# Antibody mutations at an acidic edge of a GreA/GreB C-terminal domain-containing protein

A glutamate on a β-strand is the most distinctive residue of this site, with both its side chain and its backbone within reach of the antibody. It lies in a run of acidic residues beside a short helix and a nonpolar patch. The target is a transcription elongation factor GreA/GreB C-terminal domain-containing protein from Pseudomonadota, possibly a single domain of it. All structures and effects on binding described here come from computation, and none is a measurement.

Target sequence: MARASRDLRYWTQRRATAQLVEPPKAPKKVAFATRVTIKRDDGRAQTFSIVGEDEADLEKGLIAYTVPIARALLGLEVGDEAEMPGGDGEVIAIEAL

Starting antibody Fv: VH: DVQLQESGPGLVKPSQSLSLTCTVTGYSITLGLRWNWIRQFPGNKLEWMGYINLWGSTYYNPSLKSRISITRDTSKNQFFLQLNSVTTEDTATYYCAITIAHDQYWGQGTLVTVSA VL: DIVLTQSPTIMSVSPGEKVTLTCSASSSLSSRRLYWYQQKPGSSPKVWIYSASNLASGVPARFSGSGSGTSYSLTISSMEAEDAASYFCLQSQLKSGTFGGGTKLELK

Predicted complex (target, then binder):
Amino acid sequence: MARASRDLRYWTQRRATAQLVEPPKAPKKVAFATRVTIKRDDGRAQTFSIVGEDEADLEKGLIAYTVPIARALLGLEVGDEAEMPGGDGEVIAIEAL
Amino acid sequence: DVQLQESGPGLVKPSQSLSLTCTVTGYSITLGLRWNWIRQFPGNKLEWMGYINLWGSTYYNPSLKSRISITRDTSKNQFFLQLNSVTTEDTATYYCAITIAHDQYWGQGTLVTVSA
Amino acid sequence: DIVLTQSPTIMSVSPGEKVTLTCSASSSLSSRRLYWYQQKPGSSPKVWIYSASNLASGVPARFSGSGSGTSYSLTISSMEAEDAASYFCLQSQLKSGTFGGGTKLELK
Repeated sequence: MARASRDLRYWTQRRATAQLVEPPKAPKKVAFATRVTIKRDDGRAQTFSIVGEDEADLEKGLIAYTVPIARALLGLEVGDEAEMPGGDGEVIAIEAL
Repeated sequence: DVQLQESGPGLVKPSQSLSLTCTVTGYSITLGLRWNWIRQFPGNKLEWMGYINLWGSTYYNPSLKSRISITRDTSKNQFFLQLNSVTTEDTATYYCAITIAHDQYWGQGTLVTVSA
Repeated sequence: DIVLTQSPTIMSVSPGEKVTLTCSASSSLSSRRLYWYQQKPGSSPKVWIYSASNLASGVPARFSGSGSGTSYSLTISSMEAEDAASYFCLQSQLKSGTFGGGTKLELK
């Protein structure tokens, strides 16, 4: 319940801002508070949300910015190679959380 | 700040092995993405020799074939270069470098001369 | 194997002139895999431009990078004395990478 209410307020606020200014661009780099999608060499996609240590939840794909997987992704841009455990991938999307 | 320092013998005889150590301070080596060795020949030509990544995988320049080995010791915050069967053509300034995304941090380089 | 060719080997330029340095690849590259490095005497190389066109942190805005496929360039809109250095391109499409032979840029 509370999460849905915060999401609605967040989305409504961004829509209002877009009416007055050009829409905000997608993040250029993987950073804290971004969601990154990686296409692995076998064709499957993985999504990671980079969050604080207290917000980590592996079942939901929420990884702390301090863990090795997050560090391998931080600073990458769309099209960059990500060197992951068990094989490489390519960054295909970066979104704000 | 991140500091890298190359160390090892400055003179190596032909047919022996060249061994260098990169000591990293101000940053944990476990947090770097790629740990690289690069060399620069007399005449300024650069050669990317290879790297070991965060997961322990190694990637080497094919021109060095099986002569090269890059390893690490995370407990000492160090990584290493071994180049076997050297000749005078291996005389160069050797650099270590850490890649973090698109940023790189380089050592100051150490000259290694291969001579009888 | 990808060979990068930089020419000329040495270029002398007067202050304020526009400079264009070139890097040609023996086969097509993703522009995201093309880097430029600056090296001054007595110092190690520094990443100057990454992914063909993105300036590294601290690089003056007079620098720009462009190109795709087999043809890439680094441009200085107006030469400054501090820009005198050697410039190398690097491809990272192969994991260990390959440098070009470099261009030494000198102030006239």

HC and LC denote the heavy and light chains, and residues without either label belong to the target. Numbering is sequential along each chain shown.

In the starting model, that glutamate, E83, meets HC R34, HC Y51, HC W55 and LC K95. The HC also covers the helix from P68 to A72, while the LC faces E77, D80, E81 and D88. Each candidate is built on, and compared with, the reference, which is the best design so far and initially the starting Fv.

## The acidic strands and the helix end

Candidate 1 carries LC K95R, in CDR-L3, and predicted binding is essentially unchanged. The lysine forms salt bridges with E81, E83 and D88, whereas the arginine pairs only with D88 and lies against it. LC R32 also gains contact with E77. The positive charge is preserved, and concentrating it on D88 appears to serve about as well as sharing it. The starting Fv remains the reference.

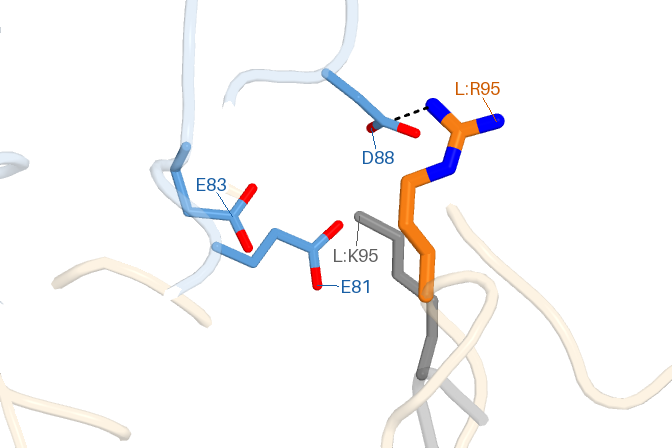
LC K95R near E81, E83 and D88, with the old side chain in gray, the new one in orange and target residues in blue. Each close-up shows one of several predicted models, with close polar atoms joined by dashes; only those that persist from model to model count as bonds in the text.

Candidate 2, HC Y59R in CDR-H2, is predicted to impair binding. The tyrosine only grazes E83, and the arginine reaches E81 and D88 to form salt bridges. These new contacts do not account for the loss. One possibility is that the arginine competes for carboxylates already served by HC R34 and LC K95, paying to shed water for little return. The mutation is dropped.

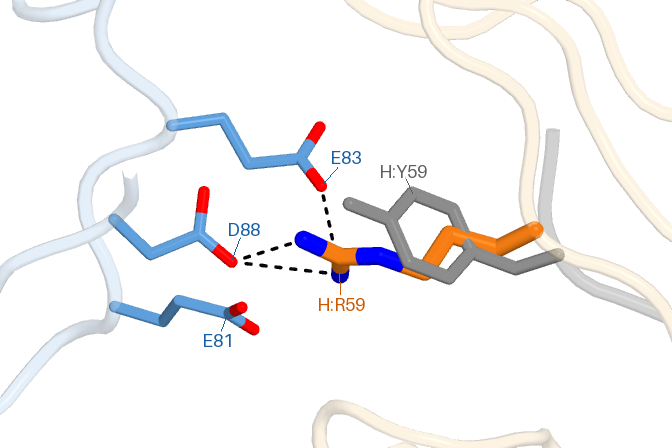
HC Y59R shown with E81, E83 and D88.

In candidate 3, the CDR-H1 mutation HC L33Q is computed to be favorable. The leucine simply rests against A72. Glutamine keeps that contact and adds hydrogen bonds to the backbone of R71, A72 and L74, where the helix gives way to a loop. The last turn of a helix exposes carbonyl groups that a side-chain amide can satisfy and leucine cannot, which probably explains the gain. HC N53 and HC W55 also settle against E83, while HC R34 loses its salt bridge to E81. This candidate becomes the reference.

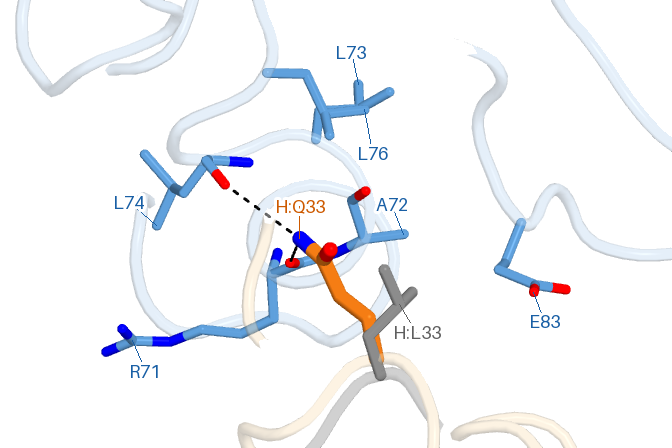
HC L33Q shown with R71, A72, L73, L74, L76 and E83.

Candidate 4 combines LC R32K+K95R, with no appreciable change in predicted binding. In CDR-L1, LC R32 forms salt bridges with E77 and D80, hydrogen-bonds to the V78 backbone and lies against G79. Lysine retains only the backbone bond. LC K95 pairs with D88 in the current reference, and arginine there adds E83. A loss at one position could be offset at the other, or both effects could be small. Neither mutation is kept.

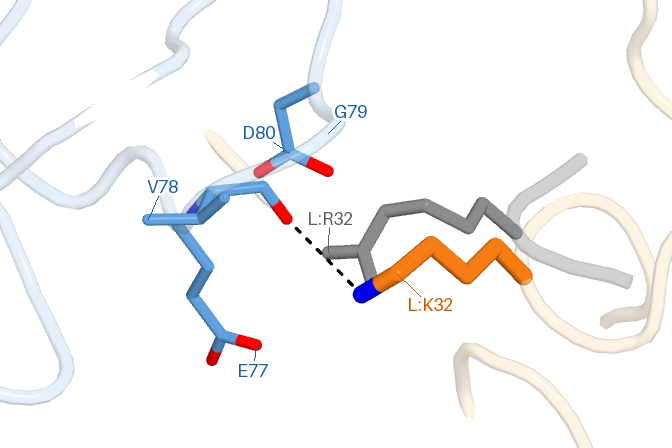
LC R32K shown with E77, V78, G79 and D80.

Predicted binding is much weaker for candidate 5, HC R34D+L54P. In CDR-H1, the salt bridge from HC R34 to E83 is replaced by an aspartate close to that same negative charge. In CDR-H2, proline gives up the contacts HC L54 makes with R71 and A72, and it may also constrain the loop. The disruption spreads: HC Q33 and HC W55 lose their hydrogen bonds to the backbones of L74 and E83, respectively, and HC N53 no longer rests on E83, although LC K95 now does. Charge repulsion and lost packing are both plausible causes, and this pair cannot separate them. Both mutations are discarded.

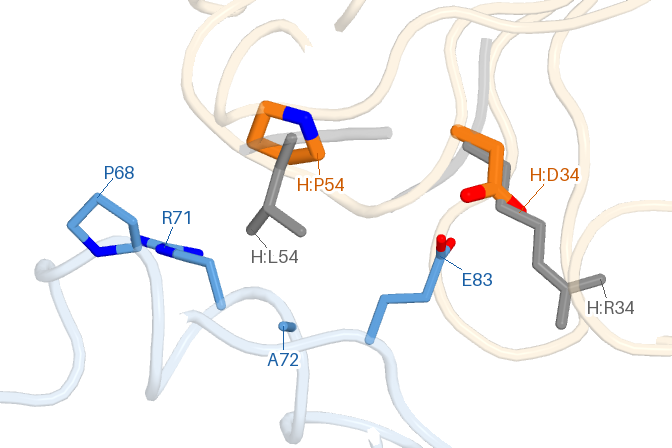
HC R34D+L54P shown with P68, R71, A72 and E83.

Candidate 6, HC L31D + LC K95R, leaves predicted binding about where it was. HC L31 in CDR-H1 leans on R71, and aspartate keeps that contact while adding a salt bridge. At LC 95, arginine pairs with D88 just as lysine does. The added ion pair brings no evident benefit in this combination, and the reference stands.

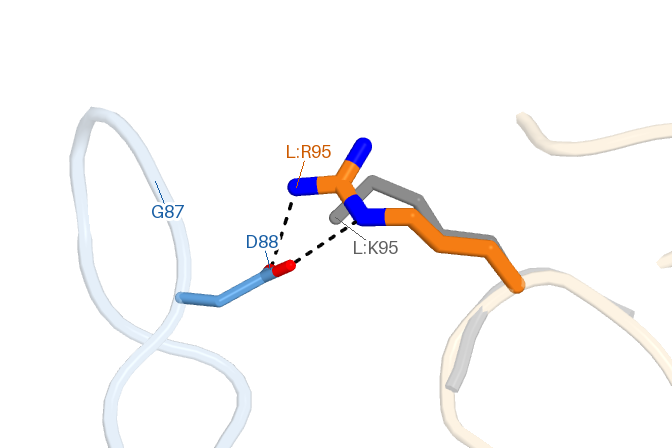
LC K95R shown with G87 and D88.

Candidate 7 applies LC K95R alone, now on the HC L33Q background, and it is computed to be strongly unfavorable. Locally little differs, since the arginine keeps the salt bridge to D88 and packs against it. Farther away, HC Q33 loses its bond to the L74 backbone and LC R32 its salt bridge to D80, while HC H102 gains contact with E77. Those losses may contribute, but the same mutation is tolerated in candidates 1, 4 and 6, and the contacts do not fully explain so large a drop. Lysine is retained.

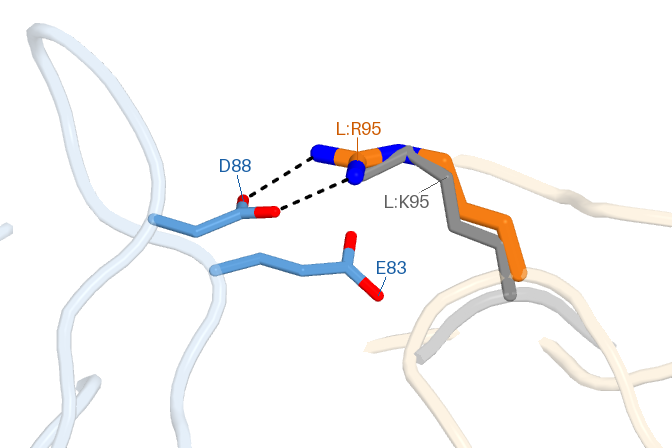
LC K95R shown with E83 and D88, with the old binder laid onto the new pose.

## The acidic loop and the helix flank

Candidate 8, LC R32T+L94I, is predicted to impair binding severely. In the reference, LC R32 engages the stretch from E77 to D80, and LC L94 in CDR-L3 lies against E81, E83 and D88. The candidate cannot be placed on the target with confidence, so its new contacts are unknown. Threonine lacks the reach and charge of arginine, and both new residues branch close to the backbone, which could distort their loops. Either mutation may be responsible, and neither is carried forward.

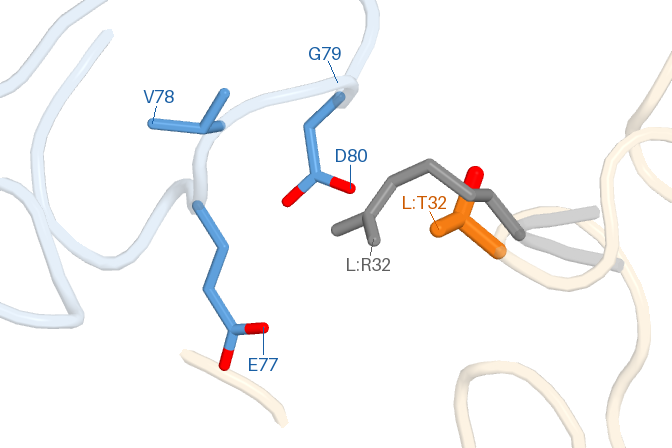
LC R32T shown with E77, V78, G79 and D80, with the variant laid onto the earlier design's pose.

For candidate 9, HC L31D+S57N, the computed effect is neutral. The aspartate trades the leucine's packing on R71 for a salt bridge to it. HC 57, in CDR-H2, makes no lasting contact with the target as either serine or asparagine, so this polar exchange has little opportunity to matter. The reference is unchanged.

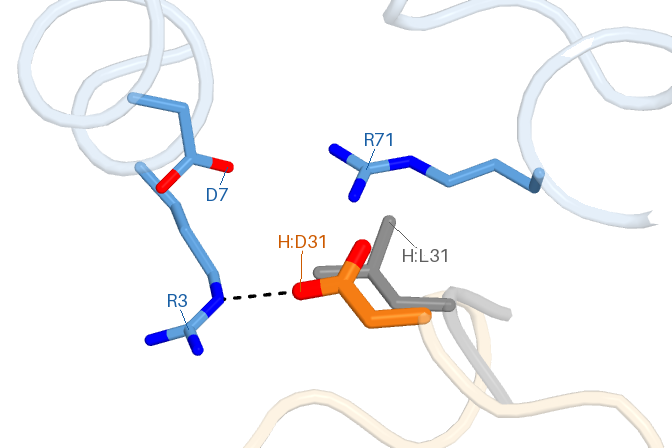
HC L31D shown with R3, D7 and R71, with the old binder laid onto the new pose.

With HC W55F + LC Y50R, candidate 10 has weaker predicted binding. HC W55 in CDR-H2 covers P68, I69, E83, M84 and P85 and hydrogen-bonds to the E83 backbone. Phenylalanine still touches P68, M84 and P85, but it is smaller and has no ring NH to donate. The framework residue LC Y50 hydrogen-bonds to E77, whereas arginine finds no stable partner despite the nearby negative charge. The antibody shifts on the target, and HC R34 regains E81. Each mutation removes a directional bond, so both may contribute, and both are set aside.

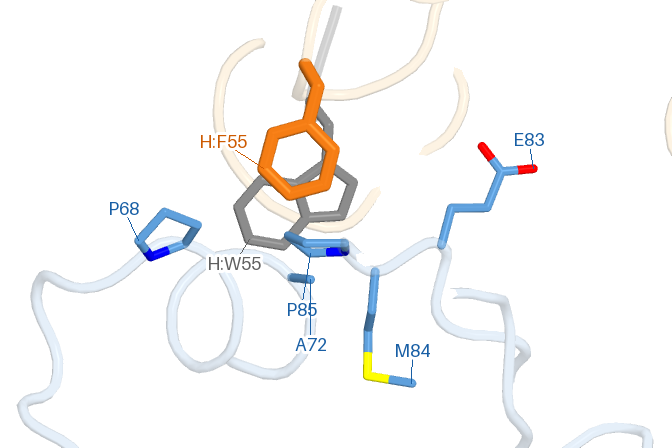
HC W55F shown with P68, A72, E83, M84 and P85, with the old binder laid onto the new pose.

Candidate 11 isolates LC R32K, which makes little difference to predicted binding. The salt bridges to E77 and D80 and the bond to the V78 backbone disappear, leaving a lysine that merely brushes E77 and V78. The arginine's network thus seems to be worth less than its appearance suggests, perhaps because water solvates these groups nearly as well. The reference keeps arginine.

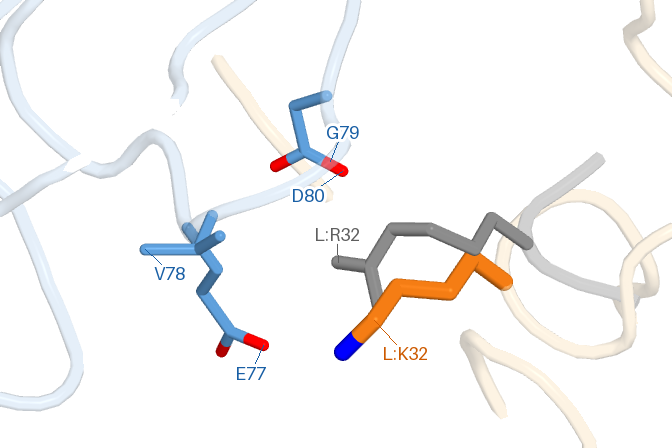
LC R32K shown with E77, V78, G79 and D80.

Next door in CDR-L1, LC R33N in candidate 12 is likewise computed to be neutral. The arginine forms a salt bridge with E81 in the reference, and the shorter, uncharged asparagine has no persistent contact. HC W55 also loses its packing on E83. This ion pair appears dispensable, but removing it offers no advantage and the mutation is not adopted.

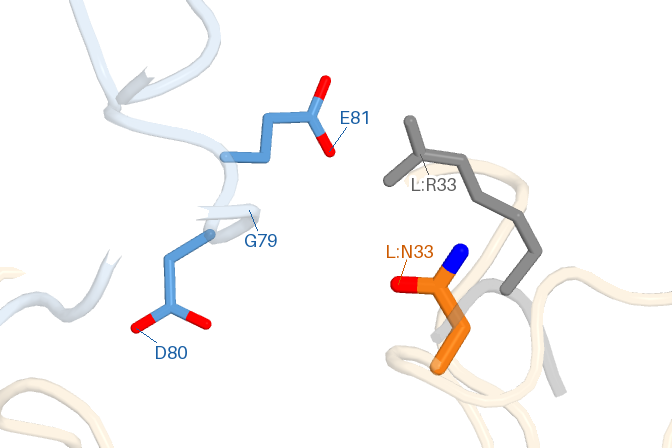
LC R33N shown with G79, D80 and E81.

Candidate 13 carries HC L31D alone, and predicted binding is neither stronger nor weaker. Nonpolar contact with R71 again gives way to a salt bridge. Together with candidates 6 and 9, this suggests that the attraction roughly repays the lost packing and the cost of desolvating the charges. Leucine stays.

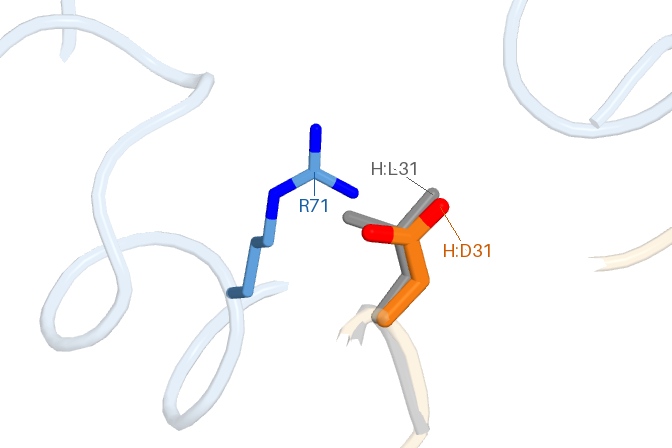
HC L31D shown with R71.

HC Y59H, in candidate 14, has no notable effect on predicted binding. Histidine, like tyrosine, makes only glancing contact with E83. The position apparently accepts another polar aromatic ring, in contrast to the long, charged arginine of candidate 2. The reference is retained.

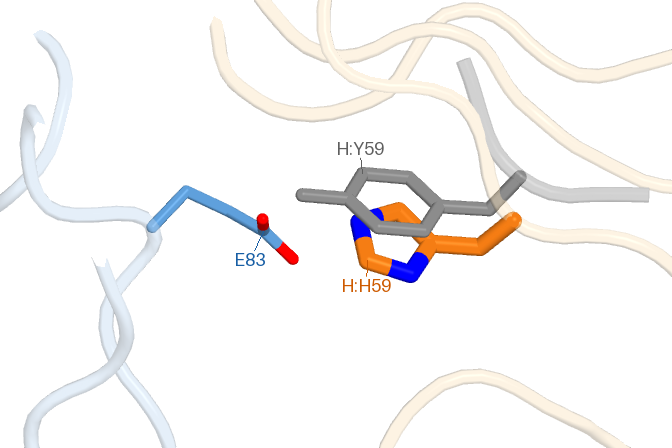
HC Y59H shown with E83.

Candidate 15, HC L31E, is also computed to be on a par with the reference. The glutamate leaves R71, the leucine's partner, to touch M1 and hydrogen-bond to its backbone. HC D103 gains a salt bridge to R3. Chain termini are often mobile, so these N-terminal contacts may add little. The mutation is not kept.

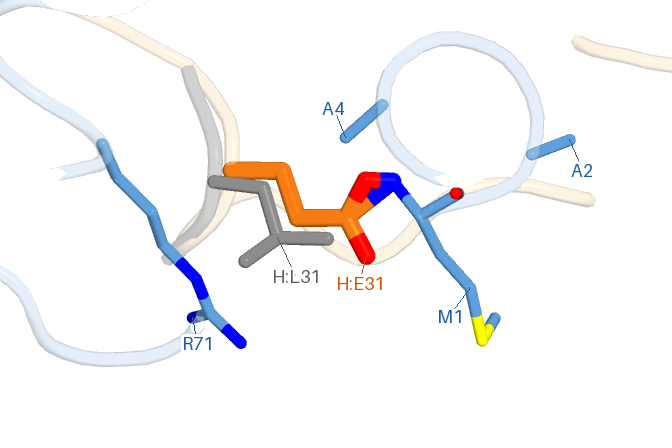
HC L31E shown with M1, A2, A4 and R71.

Predicted binding holds level in candidate 16, HC L31D + LC R32H. The aspartate pairs with R71 in place of the leucine's packing. Histidine at LC 32 keeps only the contact with G79, giving up E77, V78 and D80. Because HC L31D is neutral alone, this supports the inference that the salt bridges of LC R32 are not essential, and their loss alone is unlikely to explain candidate 8. The reference stays the same.

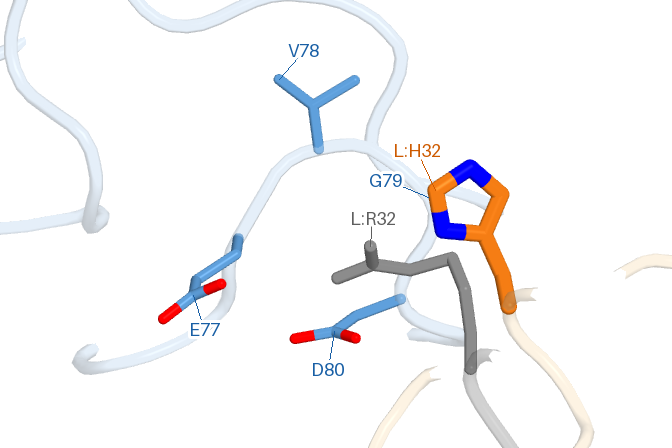
LC R32H shown with E77, V78, G79 and D80.

## The nonpolar patch and the CDR-H1 loop

Candidate 17, HC W55G, is computed to be unfavorable. Removing the indole eliminates the packing on P68, I69, E83, M84 and P85, along with the hydrogen bond to the E83 backbone. The antibody changes position, HC L31 leaves R71, and HC R34 loses its salt bridge to E83. This single mutation suggests that the tryptophan both covers the nonpolar patch and holds neighboring contacts in register. Tryptophan is retained.

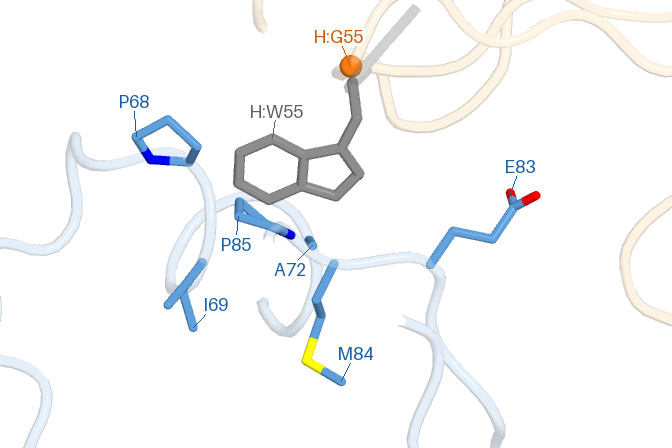
HC W55G shown with P68, I69, A72, E83, M84 and P85.

Candidate 18, HC G32A+W35L, is predicted to improve binding. Neither CDR-H1 position has a stable contact with the target before or after mutation, and HC N53 and HC W55 lose their packing on E83, so the contacts do not explain the gain. The mutations flank HC Q33 and HC R34. Alanine may stiffen the loop and leucine may alter the packing beneath it, but neither is tested alone. This candidate becomes the reference.

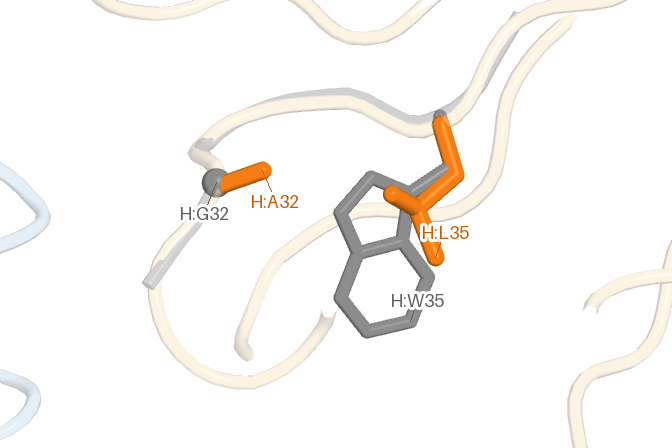
HC G32A+W35L, with the old binder laid onto the new pose and no target residue close enough to be drawn.

## The complete interface

Candidate 18 is the best design overall, carrying HC G32A+L33Q+W35L with the original LC. Its predicted binding is much stronger than that of the starting Fv, and its interface is modelled with confidence.

Final sequence: VH: DVQLQESGPGLVKPSQSLSLTCTVTGYSITLAQRLNWIRQFPGNKLEWMGYINLWGSTYYNPSLKSRISITRDTSKNQFFLQLNSVTTEDTATYYCAITIAHDQYWGQGTLVTVSA VL: DIVLTQSPTIMSVSPGEKVTLTCSASSSLSSRRLYWYQQKPGSSPKVWIYSASNLASGVPARFSGSGSGTSYSLTISSMEAEDAASYFCLQSQLKSGTFGGGTKLELK

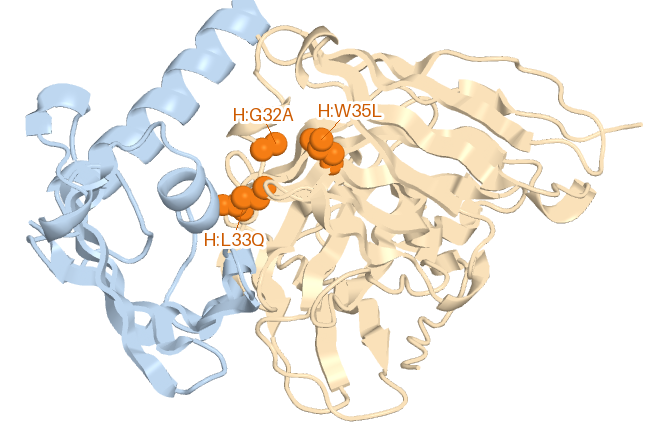
The whole final complex, with the target in pale blue, the binder in pale orange and side chains that differ from the start as orange spheres.

The predictions favor a binder that satisfies the target's exposed backbone and covers its nonpolar patch. Glutamine at HC 33 suits the helix end at R71, A72 and L74. Tryptophan at HC 55 spans P68, I69, M84 and P85 while bonding to the E83 backbone. Alanine at HC 32 and leucine at HC 35 are favored as a pair, probably through the shape of the loop.

The favored design also surrounds E83 with a positive charge at HC R34 and hydrogen-bonding groups at HC Y51 and HC N53. HC L54 rests on the helix, HC H102 bonds to D80, LC Y50 bonds to E77, and LC K95 pairs with E83 and D88. Lysine is the safer choice at LC 95, where arginine gives inconsistent predictions. HC 31, LC 32 and LC 33 tolerate several changes with no predicted gain.

The predictions argue against removing the HC 55 side chain, placing arginine at HC 59, or introducing the pairs HC R34D+L54P, LC R32T+L94I and HC W55F + LC Y50R. Although the site is acidic, extra salt bridges alone bring no computed advantage, and the clearest single gain comes from a neutral amide placed against the target's backbone.